# Editing an antibody Fv against an Actinomadura DUF3024 protein

The target is a DUF3024 domain-containing protein from Actinomadura.

Target sequence: MGMRFGGHADTAERPAPSNERRVHLDALRDAVQARQELACGMVERRGVTWVSVVGVGGTRRLVEVGCDYGRSTWWFTWSDGRPIVPARDVHRAVDVLIRELAGT

Starting Fv, numbered sequentially along each chain: VH: EVQLVQSGAEVKKPGASVKVSCKASGYTLTDYDMHWVRQAPGQGLEWIGGIDIENVIRIYRRKFQGRVTMTADTSTSTVYMELSSLRSEDTAVYYCARETPYGDFYWGQGTLVTVSS VL: DVQVTQSPSSLSASVGDRVTITCRSSQSLLDDDGKNGLSWYLHKPGKAPQLLIYEASNRASGVPDRFSGSGSGTDFTLTISSLQPEDFATYYCMQSHYTPATFGQGTKVEIK

Predicted starting complex, target first:
Amino acid sequence: MGMRFGGHADTAERPAPSNERRVHLDALRDAVQARQELACGMVERRGVTWVSVVGVGGTRRLVEVGCDYGRSTWWFTWSDGRPIVPARDVHRAVDVLIRELAGT
Amino acid sequence: EVQLVQSGAEVKKPGASVKVSCKASGYTLTDYDMHWVRQAPGQGLEWIGGIDIENVIRIYRRKFQGRVTMTADTSTSTVYMELSSLRSEDTAVYYCARETPYGDFYWGQGTLVTVSS
Amino acid sequence: DVQVTQSPSSLSASVGDRVTITCRSSQSLLDDDGKNGLSWYLHKPGKAPQLLIYEASNRASGVPDRFSGSGSGTDFTLTISSLQPEDFATYYCMQSHYTPATFGQGTKVEIK
Repeated sequence: MGMRFGGHADTAERPAPSNERRVHLDALRDAVQARQELACGMVERRGVTWVSVVGVGGTRRLVEVGCDYGRSTWWFTWSDGRPIVPARDVHRAVDVLIRELAGT
Repeated sequence: EVQLVQSGAEVKKPGASVKVSCKASGYTLTDYDMHWVRQAPGQGLEWIGGIDIENVIRIYRRKFQGRVTMTADTSTSTVYMELSSLRSEDTAVYYCARETPYGDFYWGQGTLVTVSS
Repeated sequence: DVQVTQSPSSLSASVGDRVTITCRSSQSLLDDDGKNGLSWYLHKPGKAPQLLIYEASNRASGVPDRFSGSGSGTDFTLTISSLQPEDFATYYCMQSHYTPATFGQGTKVEIK
């Protein structure tokens, strides 16, 4: 599911620096690590950082969570690019990951 | 031929830390998960934790959470387990073990760690 | 954690005896592909554990025909049809279907 942006010719908004993406993913990793239902790691694929996440106690289903800028803020994303929640909402992201991965 | 060669025996005092290495050869380190298992004298086998090296995911048994760290160095094809705040009950033989796609383990030769005053 | 419990904890036997060791899991180890995440190991002091059986019933390469595994779900059995001098050891089952992997407490097979 794509994100919608404002007009191309007249935006005052600039993309955030690339290191901010990593800051958001670090925060997600730390929040996931506080939960017994999940385990995670930081991975780099073709120069791009992801948080790999699995559910503890279930199958070995793995998701890779990214972070993309859009609509004037950063979003955590699924591996296919679909937005999950705004990156400031780290606890909501963790709740979604638990629902997706716990018990599978 | 697959081989897991572990570092040599260690003697430590209570409160110290130990770091055991496991050098893998005959396969690509990131292809299979690595586990650490120990056996204290007169006891059975006890799983400590594991590392999914490709995805950089570490899972530790709860009793070891906070005292154990597992890392991998793909450039040297070596996995490490560090156990801190050692107690006498941590005296054991420590094994690295590679998980196969069938769920069984291929074992290293073991490393004796002795914790004594 | 999924518990696996072996029976008996020890036994005494003579060369040539048939030996049966059981392993019971607190939860089913059967996956969606019909495979059981249960393996059996032989362990002697000073040596690494040796794989005997994987996926409940498959004999590992180089393991003699006298070793066989059976069972599915929660109840599993290792059978040694005719015990040999080299088989006096401690035997472990291990489940790997759930995280973390867990071991039975072991069965020590001693010479009578």

All structures, and every gain or loss in binding, are computed predictions that no measurement has confirmed.

## Step 1. Heavy-chain R58D

Heavy-chain R58D leaves the modelled interaction essentially unchanged. Neither version can be placed reliably on the target, so this charge reversal in CDR-H2 has no contacts to interpret. The starting design remains the incumbent.

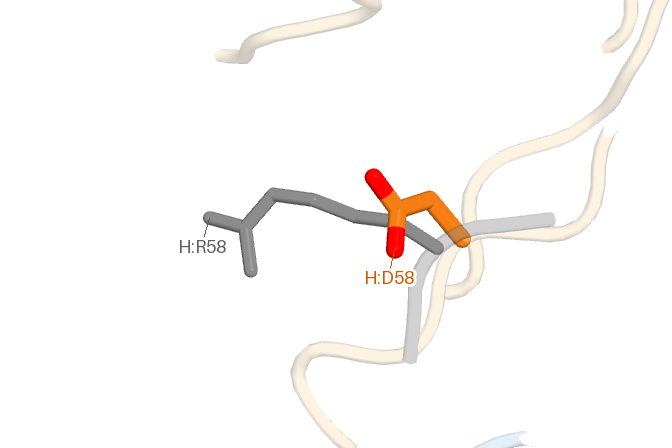
Heavy-chain R58D, with the old side chain gray and the new one orange; target residues, blue in close-ups, are too distant to appear. In every panel, a dashed line is a polar contact in that particular model; a bond that most other predictions lack is treated as absent in the text.

## Step 2. Heavy-chain V56I and R58W

With heavy-chain V56I and R58W, the modelled interaction stays about the same. Extra hydrophobic bulk in CDR-H2 still yields no dependable binding geometry, and neither edit is kept.

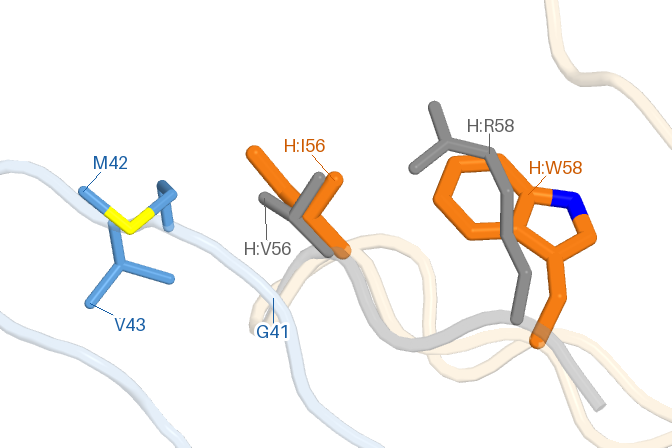
Heavy-chain V56I and R58W with target Gly41, Met42 and Val43.

## Step 3. Heavy-chain E54D and N55H

Heavy-chain E54D and N55H make the modelled interaction stronger, and both enter the incumbent. A defined complex now emerges. Heavy-chain Asp54 forms a salt bridge with target Arg45, while heavy-chain His55 makes a backbone hydrogen bond to target Ser52 and rests against Ser52 and Leu62. A short acid and a compact ring appear to suit this surface, although their contributions cannot be separated.

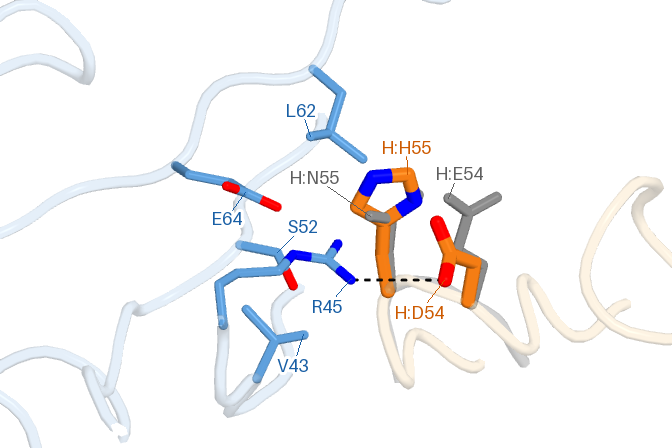
Heavy-chain E54D and N55H with target Val43, Arg45, Ser52, Leu62 and Glu64.

## Step 4. Heavy-chain I57D and light-chain S96A

Combining heavy-chain I57D with light-chain S96A weakens the modelled interaction greatly. In the incumbent, heavy-chain Ile57 covers target Ala39, Cys40, Ser52 and Val54, and light-chain Ser96 makes a backbone hydrogen bond to target Arg60. The variant has no reliable placement. Burying a charge on that largely nonpolar patch is the likelier cause, since alanine could in principle keep a backbone bond.

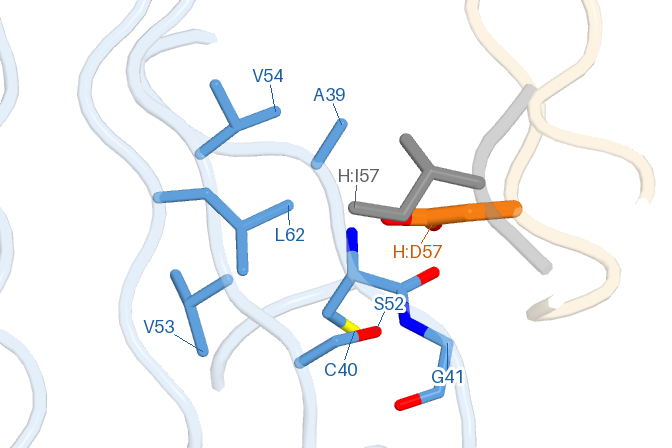
Heavy-chain I57D, laid onto the incumbent's pose, near target Ala39, Cys40, Ser52 and Val54.

## Step 5. Heavy-chain D54K, H55S and V56G

The modelled interaction becomes far weaker after heavy-chain D54K, H55S and V56G, and the complex loses definition. Lysine puts a positive charge where aspartate pairs with target Arg45, and serine removes the ring lying against target Ser52 and Leu62. Glycine replaces a valine that only grazes target Cys40 to Val43, but it may loosen the loop. Any of these could contribute.

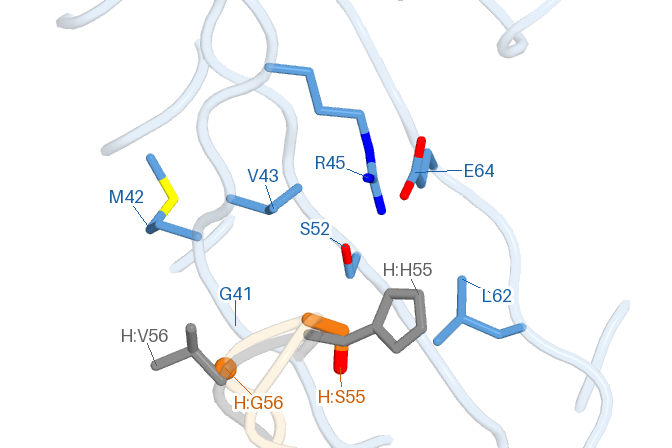
Heavy-chain H55S and V56G with target Gly41, Met42, Val43, Ser52 and Leu62.

## Step 6. Light-chain P100L

Light-chain P100L makes the modelled interaction much stronger and is carried forward. Proline at this CDR-L3 position scarcely reaches target Val56 and Gly57, whereas leucine sits firmly against both, probably because its nonpolar side chain extends further.

The surroundings adjust too. Light-chain Tyr98 gains contact with target Gly57, and light-chain Thr99 gains a hydrogen bond to the backbone of target Gly55 while losing its backbone-to-backbone bond with Gly57. Heavy-chain Ile57 now reaches target Val53.

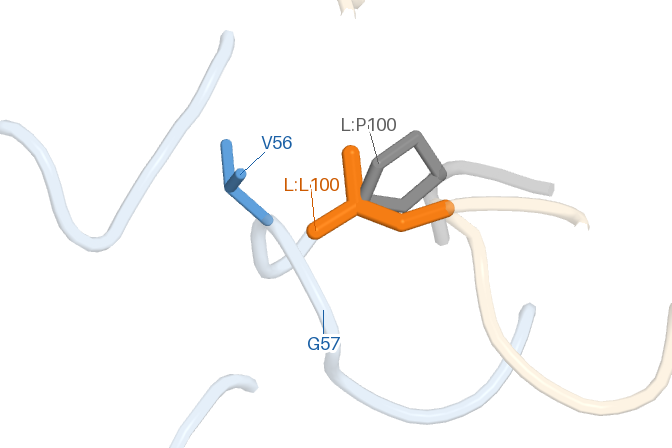
Light-chain P100L beside target Val56 and Gly57.

## Step 7. Heavy-chain H55S, light-chain T99V and L100A

Heavy-chain H55S with light-chain T99V and L100A gives a far weaker modelled interaction and no trustworthy geometry. The incumbent's heavy-chain His55 hydrogen-bonds to target Arg45 and contacts Ser52, Leu62 and Glu64, a span serine is unlikely to match. In the light chain, valine lacks the hydroxyl through which Thr99 binds the backbone of target Gly55 and Gly57, and alanine lacks the reach of Leu100. The damage may well be shared.

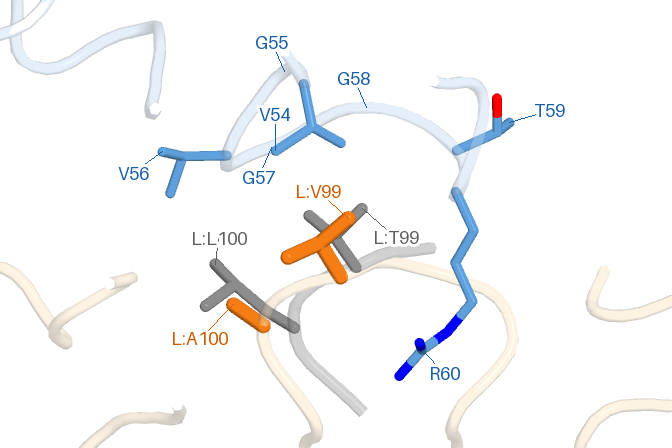
Light-chain T99V and L100A along target Val54 to Arg60.

## Step 8. Heavy-chain D33F, light-chain Y98W and L100Y

Together, heavy-chain D33F and light-chain Y98W and L100Y sharply weaken the modelled interaction, leaving the placement uncertain. The CDR-H1 edit removes an acid paired with target Arg60. Light-chain Tyr98 and Leu100 already lie against the target loop from Val56 to Thr59, so larger rings may crowd it, though no single edit can be blamed.

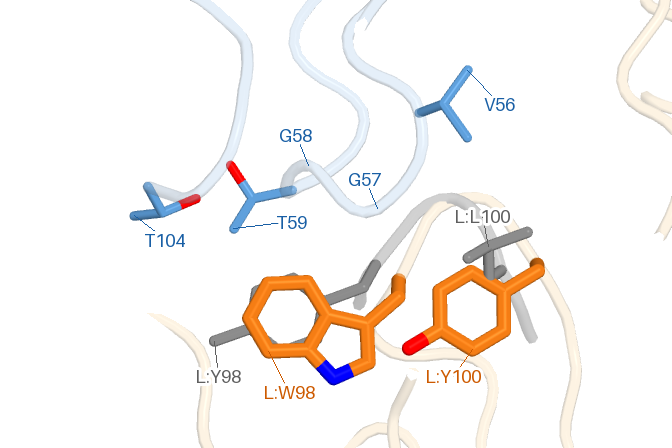
Light-chain Y98W and L100Y with target Val56 to Thr59 and Thr104.

## Step 9. Heavy-chain I57T and light-chain L100V

A much weaker modelled interaction follows heavy-chain I57T and light-chain L100V, with no settled complex. Heavy-chain Ile57 contacts target Cys40, Ser52, Val53 and Val54, and light-chain Leu100 contacts target Val56 and Gly57. Both replacements are smaller and threonine is also polar, which suggests that at least one site needs its full hydrophobic volume.

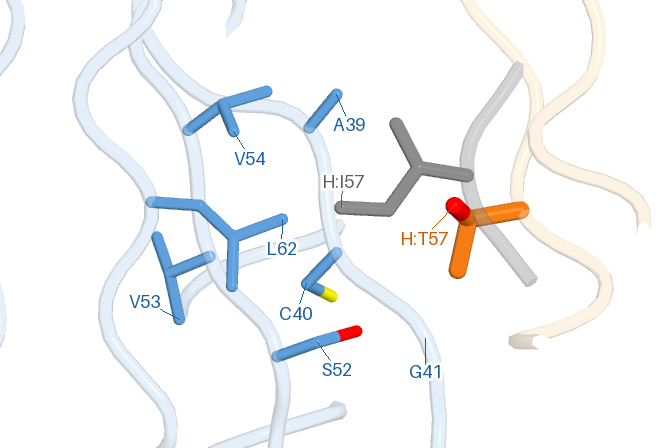
Heavy-chain I57T, superposed on the incumbent's pose, near target Cys40, Ser52, Val53 and Val54.

## Step 10. Heavy-chain H55Y and light-chain T99M

Heavy-chain H55Y and light-chain T99M leave the modelled interaction far weaker, and the Fv shifts on the target. Heavy-chain Tyr55 keeps the backbone bond to target Ser52 and reaches Val43, but lacks histidine's hydrogen bond to Arg45. Light-chain Met99 adds contacts with target Phe5, Val54 and Thr59 while forfeiting threonine's bonds to the Gly55 and Gly57 backbone. Broader packing apparently fails to make up for the altered fit and lost polar contacts.

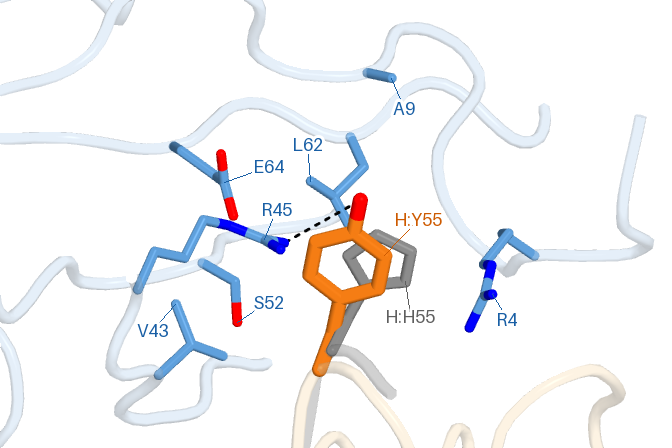
Heavy-chain H55Y, with the old binder laid onto the new pose, near target Val43, Arg45, Ser52, Leu62 and Glu64.

## Step 11. Heavy-chain H55W and light-chain Y98S

With heavy-chain H55W and light-chain Y98S, the modelled interaction gets weaker. Heavy-chain Trp55 lies against target Val43 and Arg45 but loses the hydrogen bond to the latter. Light-chain Ser98 trades tyrosine's packing along target Gly57 to Thr59 for hydrogen bonds to the Gly57 and Gly58 backbone. Tryptophan may be too bulky, or serine may cover too little of the loop.

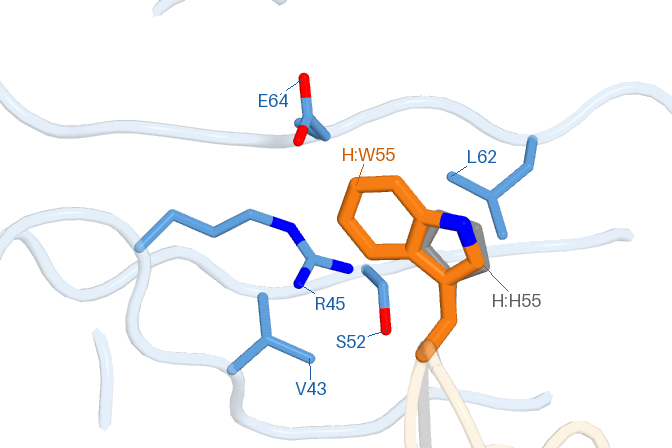
Heavy-chain H55W among target Val43, Arg45, Ser52, Leu62 and Glu64.

## Step 12. Heavy-chain I59S and light-chain Y98M

Heavy-chain I59S and light-chain Y98M weaken the modelled interaction severely, and no reliable arrangement remains. Serine removes the nonpolar side chain that meets target Ala39, while flexible methionine replaces the flat ring along target Gly57 to Thr59. Poorer packing at either site could explain the decline.

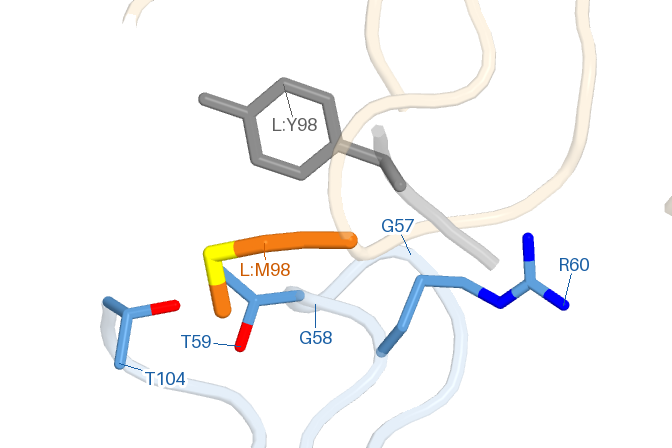
Light-chain Y98M, laid onto the incumbent's pose, beside target Gly57 to Arg60 and Thr104.

## Step 13. Heavy-chain D52E and D54E

After heavy-chain D52E and D54E, the modelled interaction is much weaker. Heavy-chain Glu52 loses aspartate's faint contact with target Leu62, and heavy-chain Glu54 gives up the salt bridge to target Arg45, merely brushing Met42 and Val43. Heavy-chain His55 switches its backbone bond from target Ser52 to Met42. Since charge is conserved, the longer side chains probably disturb the loop's alignment.

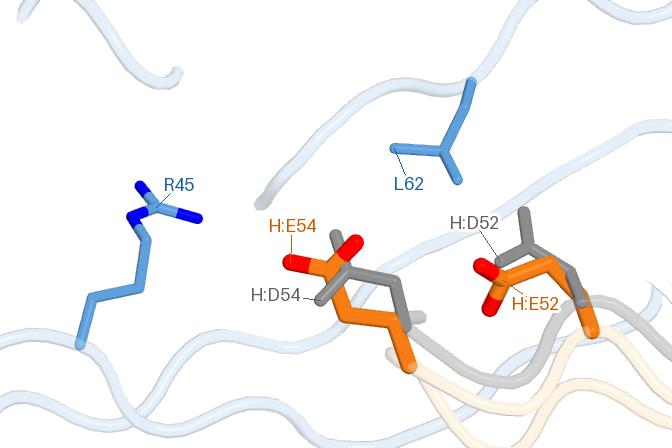
Heavy-chain D52E and D54E with target Arg45 and Leu62.

## Step 14. Heavy-chain V56N and Y102H

The modelled interaction grows stronger with heavy-chain V56N and Y102H, and the incumbent takes both. Where valine only skims the target strand, heavy-chain Asn56 hydrogen-bonds to the backbone of target Met42. Heavy-chain Asp54 also gains a backbone bond to target Arg45. Position 102 in CDR-H3 makes no lasting target contact with either side chain, so the amide is the more plausible cause, although it is not tested alone.

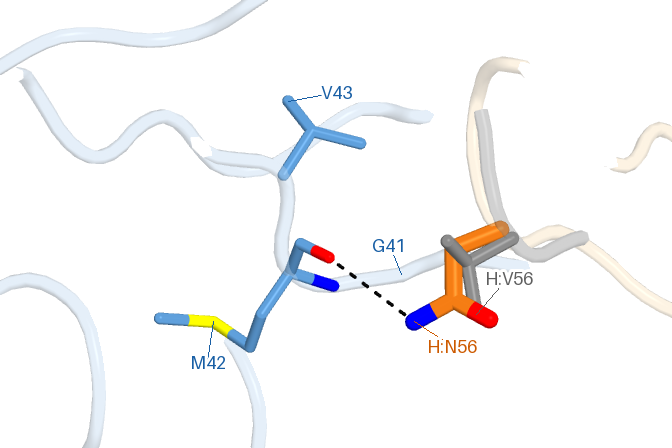
Heavy-chain V56N beside target Gly41, Met42 and Val43.

## Step 15. Heavy-chain D33P and D54F, light-chain A101F

Heavy-chain D33P and D54F with light-chain A101F strengthen the modelled interaction, and all are retained. Heavy-chain Pro33 abandons the salt bridge with target Arg60, but light-chain Phe101 lies against that arginine, which alanine does not steadily reach. Heavy-chain Phe54 replaces the salt bridge to target Arg45 with packing and keeps the backbone bond.

Aromatic rings can pair favorably with arginine, which may offset the lost charges, though the edits are not separated. Elsewhere, heavy-chain Asn56 gains contact with target Gly41, while heavy-chain His55 and Ile57 lose packing against target Ser52 and Val53, respectively.

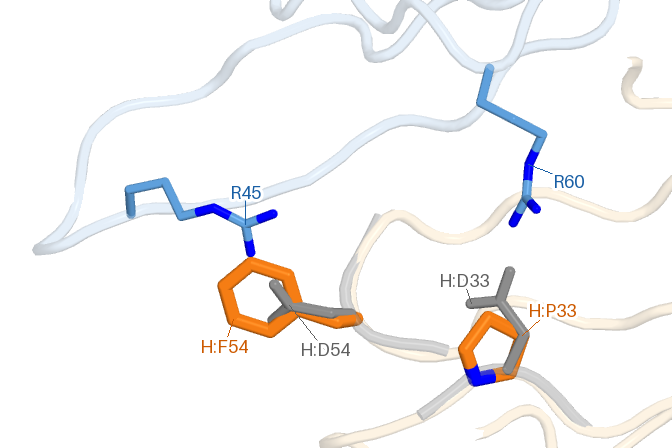
Heavy-chain D54F and D33P with target Arg45 and Arg60.

## Step 16. Heavy-chain H55P

Heavy-chain H55P alone makes the modelled interaction far weaker. Contacts at this position do not explain it, since proline keeps those with target Ser52 and Leu62. However, heavy-chain Phe54 loses its backbone bond to target Arg45, and heavy-chain Ile57 leaves target Ala39, suggesting that proline's constrained backbone distorts CDR-H2.

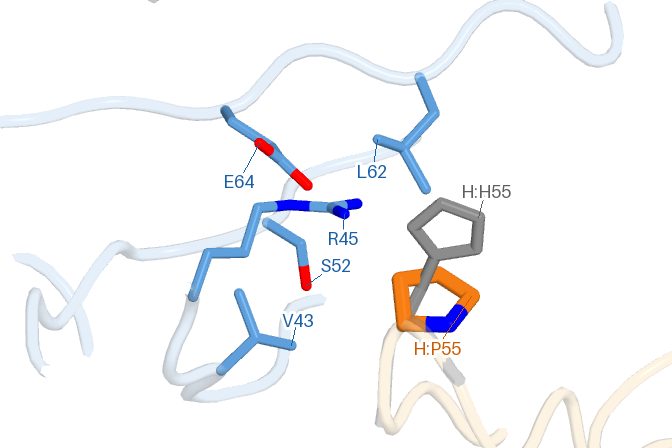
Heavy-chain H55P with target Val43, Arg45, Ser52, Leu62 and Glu64.

## Step 17. Heavy-chain I59Y and light-chain Y98K

Heavy-chain I59Y and light-chain Y98K yield a weaker modelled interaction, so the incumbent stands. Heavy-chain Tyr59 retains target Val54 but loses Ala39, and light-chain Lys98 retains target Gly58 but loses Thr59. The backbone bond from light-chain Ser96 to target Arg60 also disappears. Both replacements seem to match their surfaces less closely.

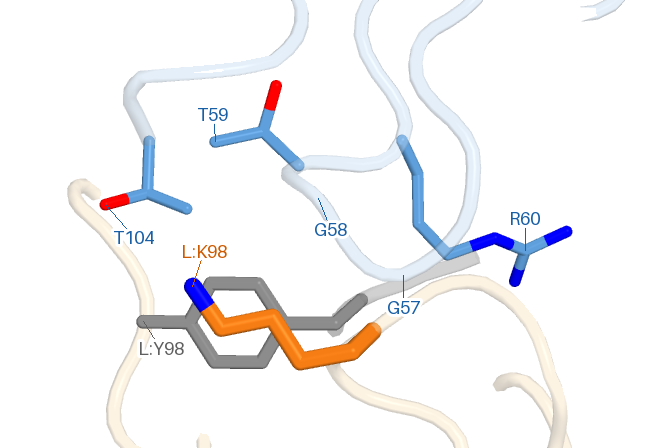
Light-chain Y98K beside target Gly57 to Arg60 and Thr104.

## The resulting design and what the target favors

The best design comes from step 15, and its modelled interaction is far stronger than that of the starting Fv, with a confidently predicted interface. It carries heavy-chain D33P, E54F, N55H, V56N and Y102H, and light-chain P100L and A101F.

Final sequence: VH: EVQLVQSGAEVKKPGASVKVSCKASGYTLTDYPMHWVRQAPGQGLEWIGGIDIFHNIRIYRRKFQGRVTMTADTSTSTVYMELSSLRSEDTAVYYCARETPHGDFYWGQGTLVTVSS VL: DVQVTQSPSSLSASVGDRVTITCRSSQSLLDDDGKNGLSWYLHKPGKAPQLLIYEASNRASGVPDRFSGSGSGTDFTLTISSLQPEDFATYYCMQSHYTLFTFGQGTKVEIK

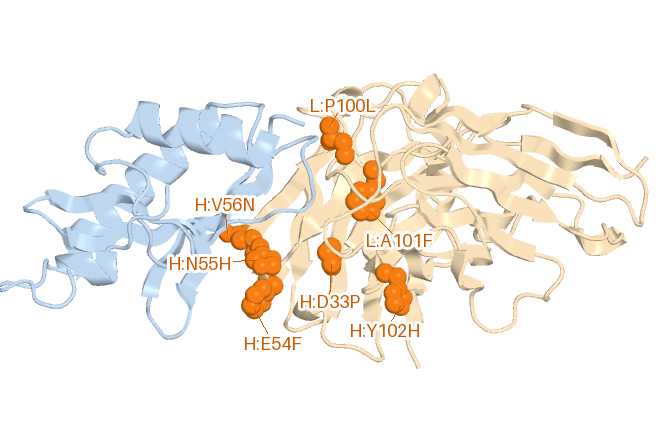
The final complex, with the target pale blue, the binder pale orange and side chains that differ from the start as orange spheres.

The predictions favor a binder that holds the target's strands with CDR-H2. In the heavy chain, this means phenylalanine or aspartate at 54 against target Arg45, histidine at 55 beside target Ser52 and Leu62, and an amide at 56 for the backbone of target Met42. Isoleucines at heavy-chain 57 and 59 cover the nonpolar patch around target Ala39 and Val54.

Along target Gly55 to Arg60, they favor a CDR-L3 with the flat ring of light-chain Tyr98, the hydroxyl of Thr99 and the aliphatic reach of Leu100. Target Arg60 is met by light-chain Phe101, the backbone of light-chain Ser96 and a salt bridge from heavy-chain Glu99, a residue never varied here.

The predictions disfavor lysine or glutamate at heavy-chain 54, proline, serine or larger rings at 55, and polar side chains at 57 or 59, along with every tested replacement of light-chain Tyr98, Thr99 and Leu100. Most of these preferences rest on combined edits; the most direct evidence supports leucine at light-chain 100 and avoiding proline at heavy-chain 55.